Side-chain swaps in a minibinder against a Synechococcus OmpA family protein

The target, an OmpA family protein from an unclassified Synechococcus, or possibly one domain of it: MPLFGSSGCCRSSSSKVRVYGILFAYDSDQIEAAAEPTLAEIAKLMRERTNLSILVVGHTDATGSFDYNLGLSRRRAEAVVNRLVQLGIEQRRLYPVGVGFSAPVASNTTEEGRAKNRRVELVDLAGGRIP

The starting binder, 86 residues long: SKEIEKKIKELLKKEMLEEARKEVANDPEKAKKLKLNFYGEQPYDPKLNIMVLVAVFDFDGNRYLVVGIYENGEVTVVILKVLPPQ

Predicted starting complex, target first:
Amino acid sequence: MPLFGSSGCCRSSSSKVRVYGILFAYDSDQIEAAAEPTLAEIAKLMRERTNLSILVVGHTDATGSFDYNLGLSRRRAEAVVNRLVQLGIEQRRLYPVGVGFSAPVASNTTEEGRAKNRRVELVDLAGGRIP
Amino acid sequence: SKEIEKKIKELLKKEMLEEARKEVANDPEKAKKLKLNFYGEQPYDPKLNIMVLVAVFDFDGNRYLVVGIYENGEVTVVILKVLPPQ
Repeated sequence: MPLFGSSGCCRSSSSKVRVYGILFAYDSDQIEAAAEPTLAEIAKLMRERTNLSILVVGHTDATGSFDYNLGLSRRRAEAVVNRLVQLGIEQRRLYPVGVGFSAPVASNTTEEGRAKNRRVELVDLAGGRIP
Repeated sequence: SKEIEKKIKELLKKEMLEEARKEVANDPEKAKKLKLNFYGEQPYDPKLNIMVLVAVFDFDGNRYLVVGIYENGEVTVVILKVLPPQ
């Protein structure tokens, strides 16, 4: 019999969606004090909605190699996860990923745009998982 | 085992591609040719029975981030439409 059989549980979702952003300084994976109110609000929301899981997506600007920035973006995502865990959120509800500079939201040719790209986005995983 | 991990990864990639194709099904011929560029993953953790893969694709001038999550026999795929690069 195939490992995943015809009766396997597969769910998928497309999301265009609710995103919270946390900015980071150049080449840093440290959470700045300015982000703490946002993280507290997210933790509050997650405590109120016990079925909510969050995809935590780390990003960088395009300065430096892609491989380096994959690592940095992952560390940014992990820093946010660790902070939410300290605020009482179960780690199993949080999915950190890093994507380097593959998904910019602003131009990487200006410092203003690069600053916007140095970010972590928190994405609501609405409807994606059935217990 | 590494054989189980390989099969889980193959399943997850397949499901991610299928969901990406649905996202852009308004052009079925291009959707059939769609290819994901995989570059981020969380290694399989057999104690938690979890795997995460990350991919990107471009379609009709838009960029999409695709995240596949396998956990305890269940697959979740999240697709985010992102701003185009500069």

The site spans the target's strands (Leu55, Tyr95, Val97, Glu121, Val123), neighboring helices, the loop around Ser102 and part of the N-terminal segment. The binder meets it mostly with its own strands. Every structure and binding effect described here is predicted by a model, and none is an experimental finding. Each mutant carries swaps in the binder and is compared with the working design, the best one so far.

1. Judge the V54A/L80K mutant: does predicted binding drop? No, it climbs, and both swaps enter the working design. On binder strand 4, Leu80 rests against target Val123, whereas Lys80 forms a salt bridge with target Glu121. On strand 2, Val54 only grazes target Val97 and Val99, while the smaller Ala54 settles against Val97 as the pose shifts. Charge pairing, a closer fit or both could explain the gain.

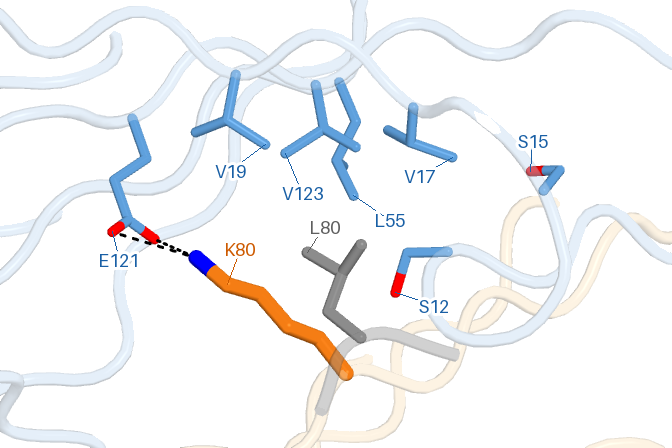
L80K is shown near target Val19, Glu121 and Val123, with the old side chain gray, the new one orange and target residues blue. The close-ups each come from a single predicted structure, whose polar contacts are dashed; a bond that most other predictions lack is treated as absent in the text.

2. Is it correct to say that E71M outperforms the working design? No, it is predicted to underperform. Glu71, on binder strand 3, lies against target Tyr95, hydrogen-bonds to it and forms a salt bridge with target Arg129. In a shifted pose, methionine keeps only the packing, so the lost polar contacts are the likely cost.

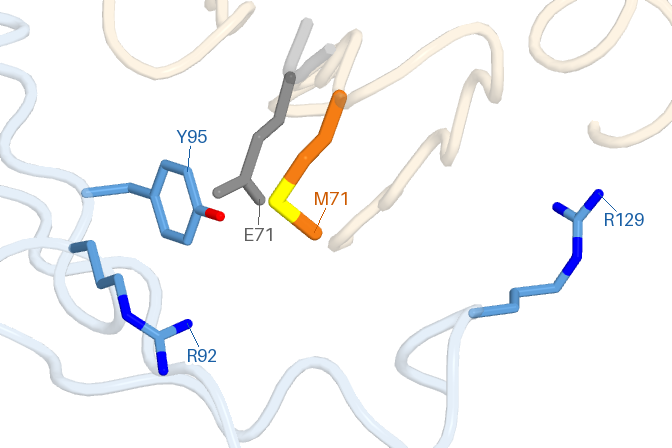
E71M is shown with target Arg92, Tyr95 and Arg129.

3. Does predicted binding rise after E19D/K80H? No, it stays flat, and the working design stands. In binder helix 1, Glu19 has no lasting contact, and Asp19 just brushes target Ser12. His80 gives up the salt bridge for light contact with target Val17 and Glu121, which suggests that the bridge itself is dispensable.

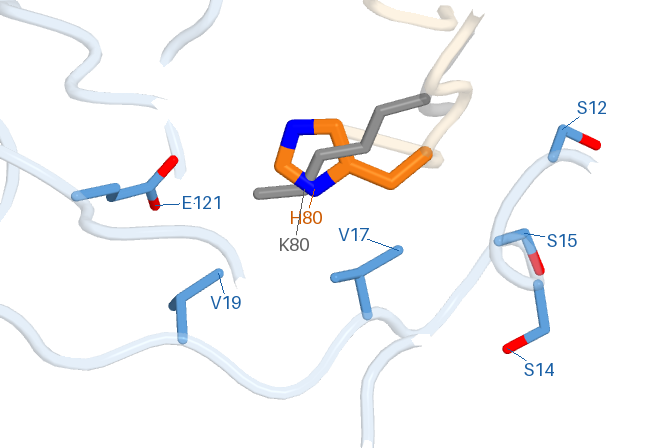
K80H is shown with target Val17, Val19 and Glu121.

4. Which word fits the modelled binding of V52L/E74K, stronger or weaker? Neither, as it is about equal. Leu52, on binder strand 2, covers target Tyr95 and Val97 just as valine does. On strand 4, Lys74 leans on target Ile130 and Pro131, where glutamate only skims Arg129 and Ile130. The pose moves and binder Val75 gains a backbone hydrogen bond with target Cys10, but neither swap is kept.

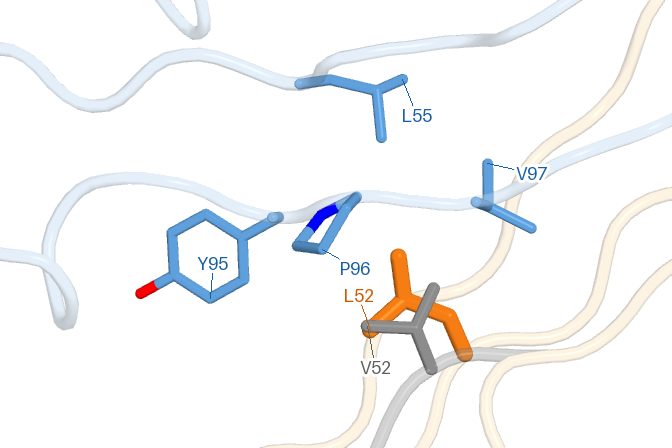
V52L is shown with target Tyr95, Pro96 and Val97.

5. Where does G40W/V67M stand relative to the working design? Far behind in predicted binding. Gly40, on binder strand 1, lies close to target Leu70, Val97 and Gly98, and Val67, on strand 3, sits against target Leu55. The mutant cannot be placed reliably, so its contacts are unknown. Added bulk may hold the two surfaces apart, though either swap could be responsible.

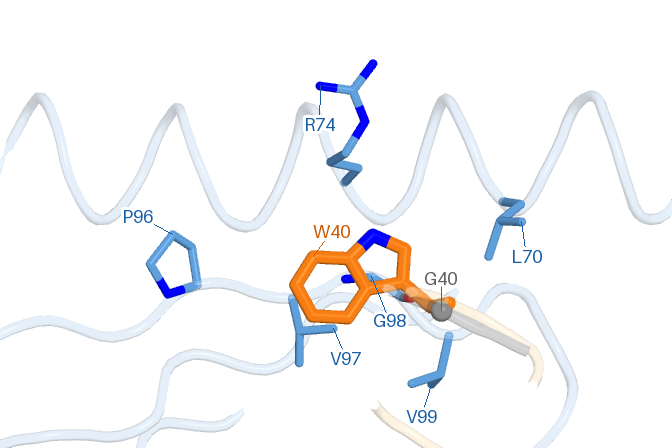
G40W is laid onto the working design's pose, near target Leu70, Val97 and Gly98.

6. Does V78K/Q86H sacrifice predicted binding strength? Yes, a great deal. Val78, on binder strand 4, lightly touches target Leu55 and Leu125, and Lys78 presses against Leu125 in an altered pose. Binder loop residue 86 grazes target Ser107 either way. Putting a charge beside nonpolar leucines is the likelier cause, although V78K is not tested alone.

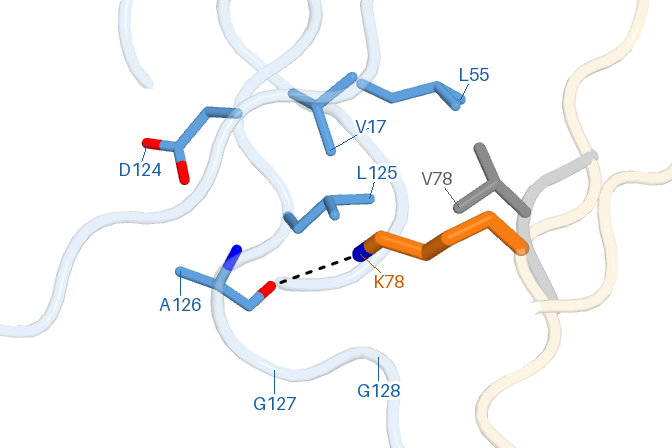
V78K is shown with target Val17, Leu55 and Leu125.

7. Judge I69W/E71R: does computed binding drop? Yes, it drops. On binder strand 3, Trp69 keeps isoleucine's contacts with target Tyr95 and Leu125. Arg71 still touches and hydrogen-bonds to target Tyr95, but the salt bridge to target Arg129 is gone. A positive charge probably suits the nearby target arginines poorly, and tryptophan's bulk may also contribute.

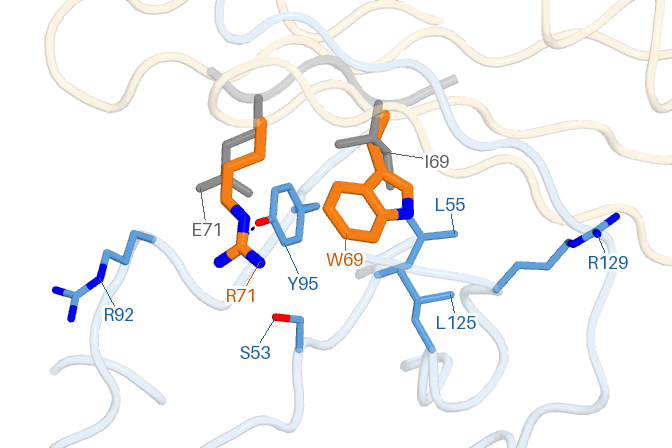
I69W and E71R are shown with target Arg92, Tyr95, Leu125 and Arg129.

8. Is it fair to say that R63L/V77D outperforms the working design? No, it is predicted to fall far short. Arg63, on binder strand 3, donates a hydrogen bond to the backbone of target Ser102, which a leucine side chain cannot do. Val77, on strand 4, has no stable target contact, but aspartate is generally a poor strand former. With no trustworthy pose for the mutant, both explanations remain open.

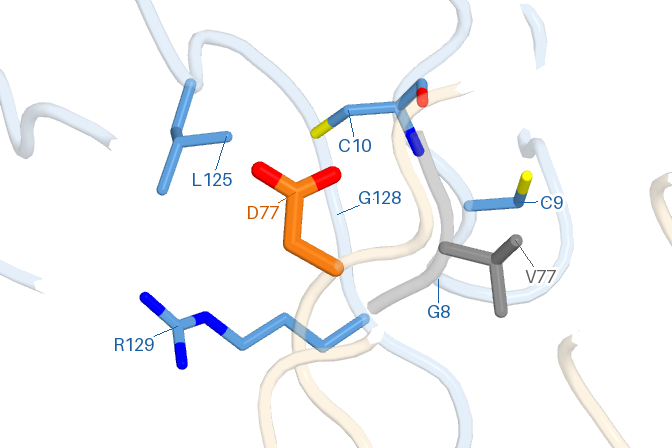
V77D is laid onto the working design's pose, near target Cys9, Cys10 and Leu125.

9. Does predicted binding rise after Q42V? No, it falls sharply. Gln42, on binder strand 1, makes light contact with target Arg74, Glu78, Pro96 and Val97, while valine brushes only Arg74 and Pro96. A polar amide may suit this charged edge better than a branched hydrocarbon, but such faint contacts do not fully explain so large a loss.

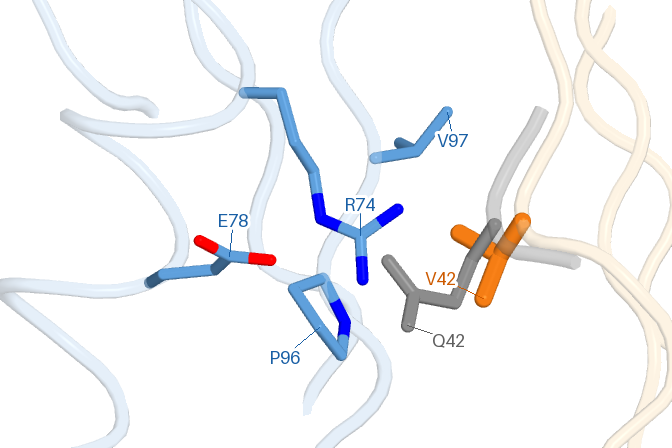
Q42V is shown with target Arg74, Glu78, Pro96 and Val97.

10. Is the modelled binding of Y39V/V77Y stronger or weaker? Much stronger, and both swaps are carried forward. Tyr39, on binder strand 1, lies against target Phe66 and Ser102, whereas Val39 meets Val99 and Ser102 in a shifted pose. Tyr77 just reaches target Cys10, where valine has no steady partner. The smaller residue at 39 may let the binder seat better, though this pair does not separate the two effects.

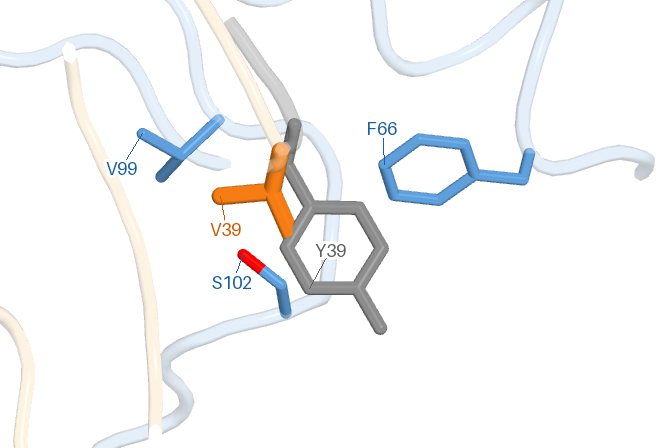
Y39V is shown with target Phe66, Val99 and Ser102.

11. Where does V82F stand in predicted binding? Level with the working design, which is unchanged. Either side chain, on binder strand 4, rests on target Ala103. As the pose shifts, binder Pro85 gains contact with target Pro104 and Ala106. However, binder Val56 and Leu65 leave target Ser102 and Ala103, and binder Leu83 loses its backbone hydrogen bond with target Pro104. The gains and losses appear to cancel.

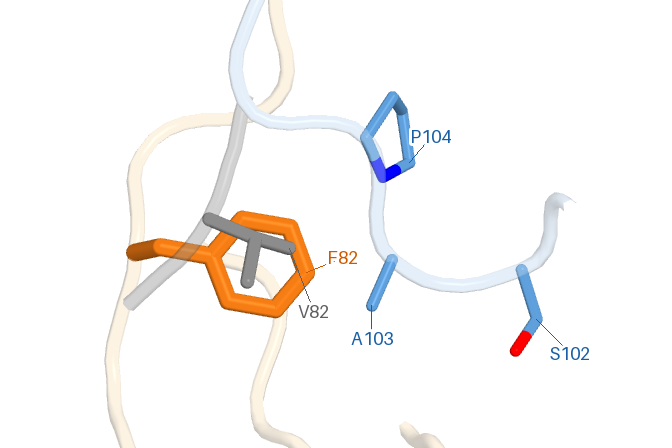
V82F is shown with target Ser102, Ala103 and Pro104.

12. Does E71D sacrifice predicted binding strength? No, strength improves, and Asp71 joins the working design. At this stage binder Glu71 touches and hydrogen-bonds to target Tyr95 but has no salt bridge. Aspartate keeps both contacts and adds a bridge to target Arg92. Being one carbon shorter, it seems to place the same charge more usefully.

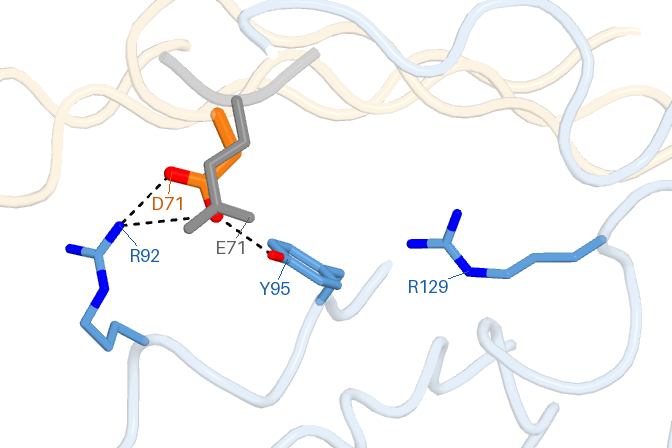
E71D is shown with target Arg92, Tyr95 and Arg129.

13. Judge V75I: does computed binding drop? No, it holds steady, and the swap is set aside. Val75, on binder strand 4, makes a backbone hydrogen bond to target Ser6, while Ile75 has no persistent contact. This link to the target's N-terminal segment apparently adds little.

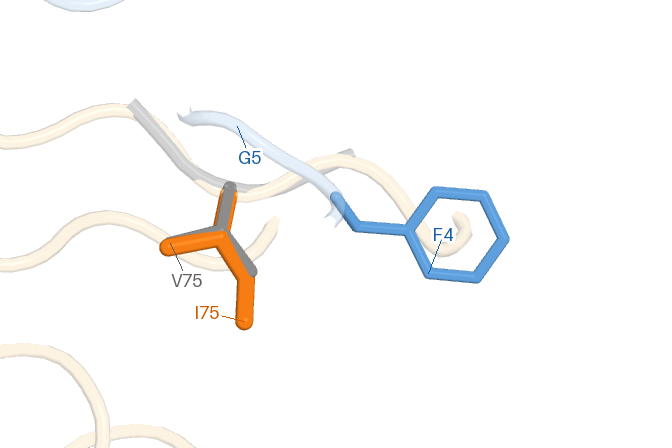
V75I is shown with target Phe4 and Gly5.

14. Is it correct to say that V52I/D71E outperforms the working design? No, its predicted binding is weaker. Ile52 retains valine's contacts with target Tyr95 and Val97, but Glu71 loses the bridge to target Arg92, and binder Ile69 parts from target Leu55. This agrees with the preference for aspartate in mutant 12, although Ile52 may share the cost.

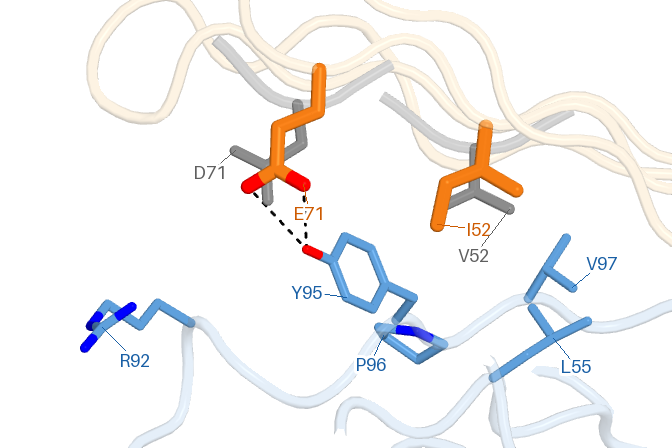
V52I and D71E are shown with target Leu55, Arg92, Tyr95 and Val97.

15. Does predicted binding rise after K22R? No, it stays flat, and lysine remains. Lys22, in binder helix 1, sits near the like charge of target Arg11. Arg22 has no regular contact in the shifted pose, so any repulsion it relieves is probably small.

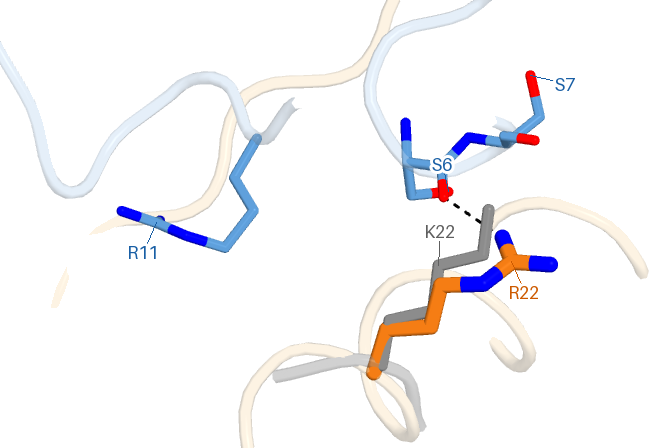
K22R is shown with target Ser6, Ser7 and Arg11.

16. Is V56M/V82L expected to bind more strongly or more weakly? About equally, so neither swap is kept. Met56, on binder strand 2, and Leu82 preserve the valines' contacts with target Ser102 and Ala103, respectively. The pose moves, bringing binder Gln42 against target Arg74 and into a hydrogen bond with Glu78, and binder Pro85 onto target Pro104. In what looks like an even trade, binder Leu65, Ile69 and Val78 lose contact with target Ala103, Leu55 and Val123.

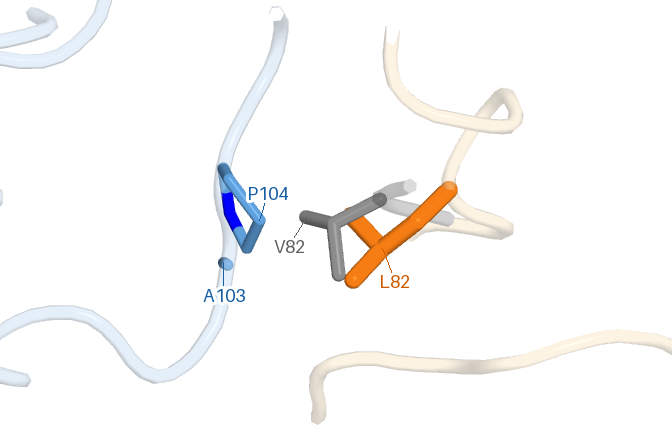
V82L is shown with target Ala103 and Pro104.

17. Where does E23Y/E74K stand relative to the working design? Level in predicted binding, and it is not adopted. Glu23, in binder helix 1, only skims target Ser13, and Tyr23 finds no lasting partner. Binder residue 74 has none with either charge. The pose shifts, but both positions seem peripheral.

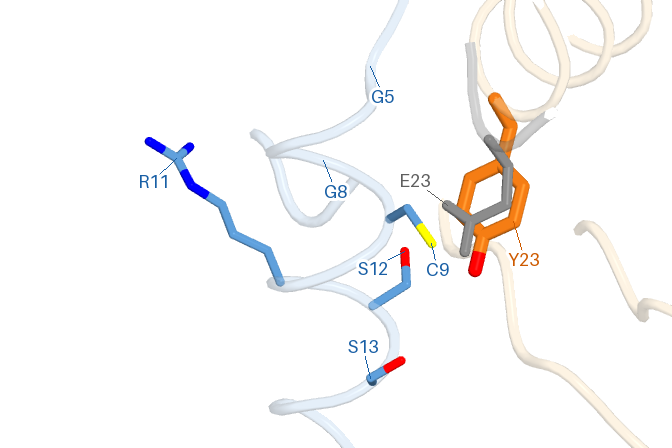
E23Y is shown with target Arg11, Ser12 and Ser13.

18. Does Y77S/Q86H sacrifice predicted binding strength? No, strength is preserved, and the working design stays. Neither tyrosine nor serine at binder position 77 holds a target contact, and His86 loses glutamine's light touch on target Ser107 and Thr109. The pose shifts and binder Val78 leaves target Leu55 and Val123 without evident cost. This tolerance points toward Y39V for the gain in mutant 10 and V78K for the loss in mutant 6.

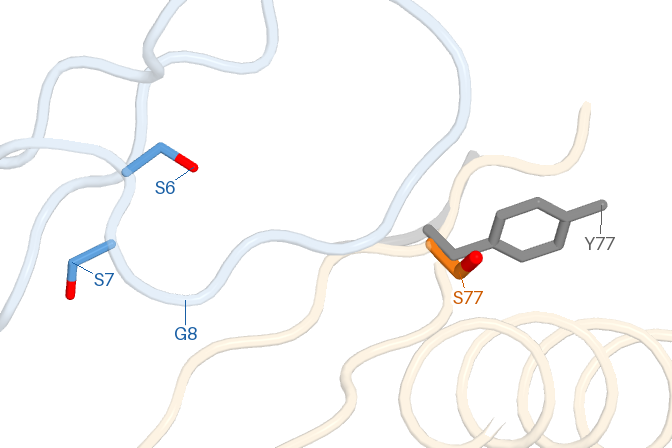
Y77S is shown with target Ser6, Ser7 and Gly8.

19. Judge Q42N: does computed binding drop? No, it holds steady, and glutamine is retained. Asn42 lies against target Pro96 as Gln42 does, and adds a hydrogen bond to its backbone. Set beside Q42V, this suggests that a polar amide matters more here than exact length.

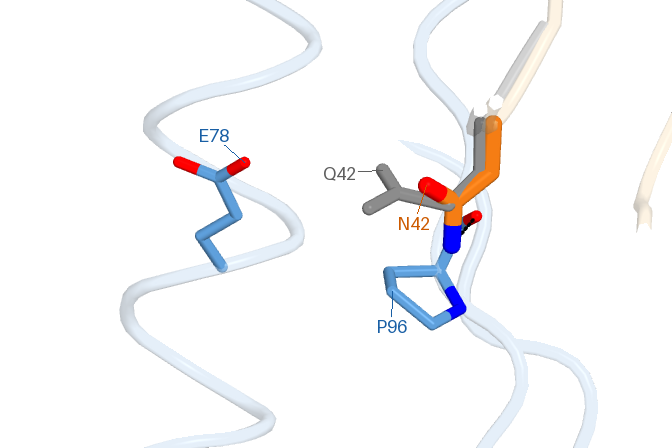
Q42N is shown with target Glu78 and Pro96.

The best design overall is mutant 12, which carries Y39V/V54A/E71D/V77Y/L80K and is predicted to bind far better than the start, with a confidently modelled interface. Its sequence is: SKEIEKKIKELLKKEMLEEARKEVANDPEKAKKLKLNFVGEQPYDPKLNIMVLAAVFDFDGNRYLVVGIYDNGEVTYVIKKVLPPQ

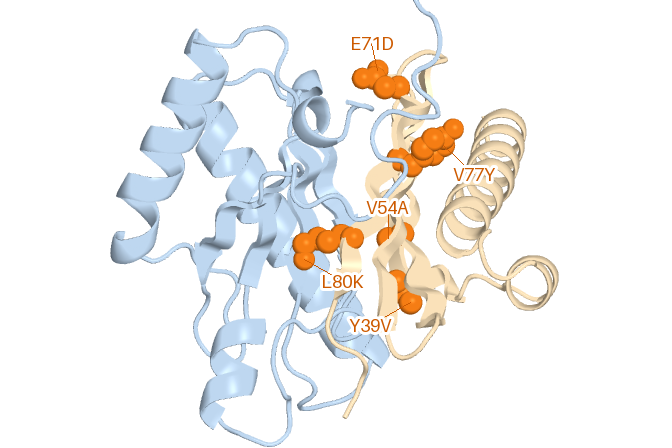
The whole final complex is shown with the target pale blue, the binder pale orange and the side chains that differ from the start as orange spheres.

Against this target, the predictions favor a binder sheet lined with modest nonpolar side chains. Binder Val39 meets target Val99 and Ser102, binder Ile50 and Val52 cover the area around target Tyr95, and binder Val67, Ile69 and Val78 gather at target Leu55. Binder Val56, Leu65, Val82 and Leu83 follow the target loop from Ser102 to Ala106. Larger nonpolar residues are tolerated at binder positions 52, 56 and 82, but bring no gain.

Around that core, the predictions favor matched polar groups: aspartate at binder position 71 for target Arg92 and Tyr95, and an amide at 42 beside target Pro96. Lysine at 80 pairs with target Glu121, though histidine appears to serve too, and binder Arg63 is probably worth keeping for its bond to the backbone of target Ser102. Tuning contacts with the target's N-terminal segment appears to offer little. The clearest things to avoid in the binder are valine at 42 and loss of the negative charge at 71. Paired swaps also argue, less specifically, against a positive charge at 78, added bulk at 40, 67 or 69, and leucine at 63 combined with aspartate at 77.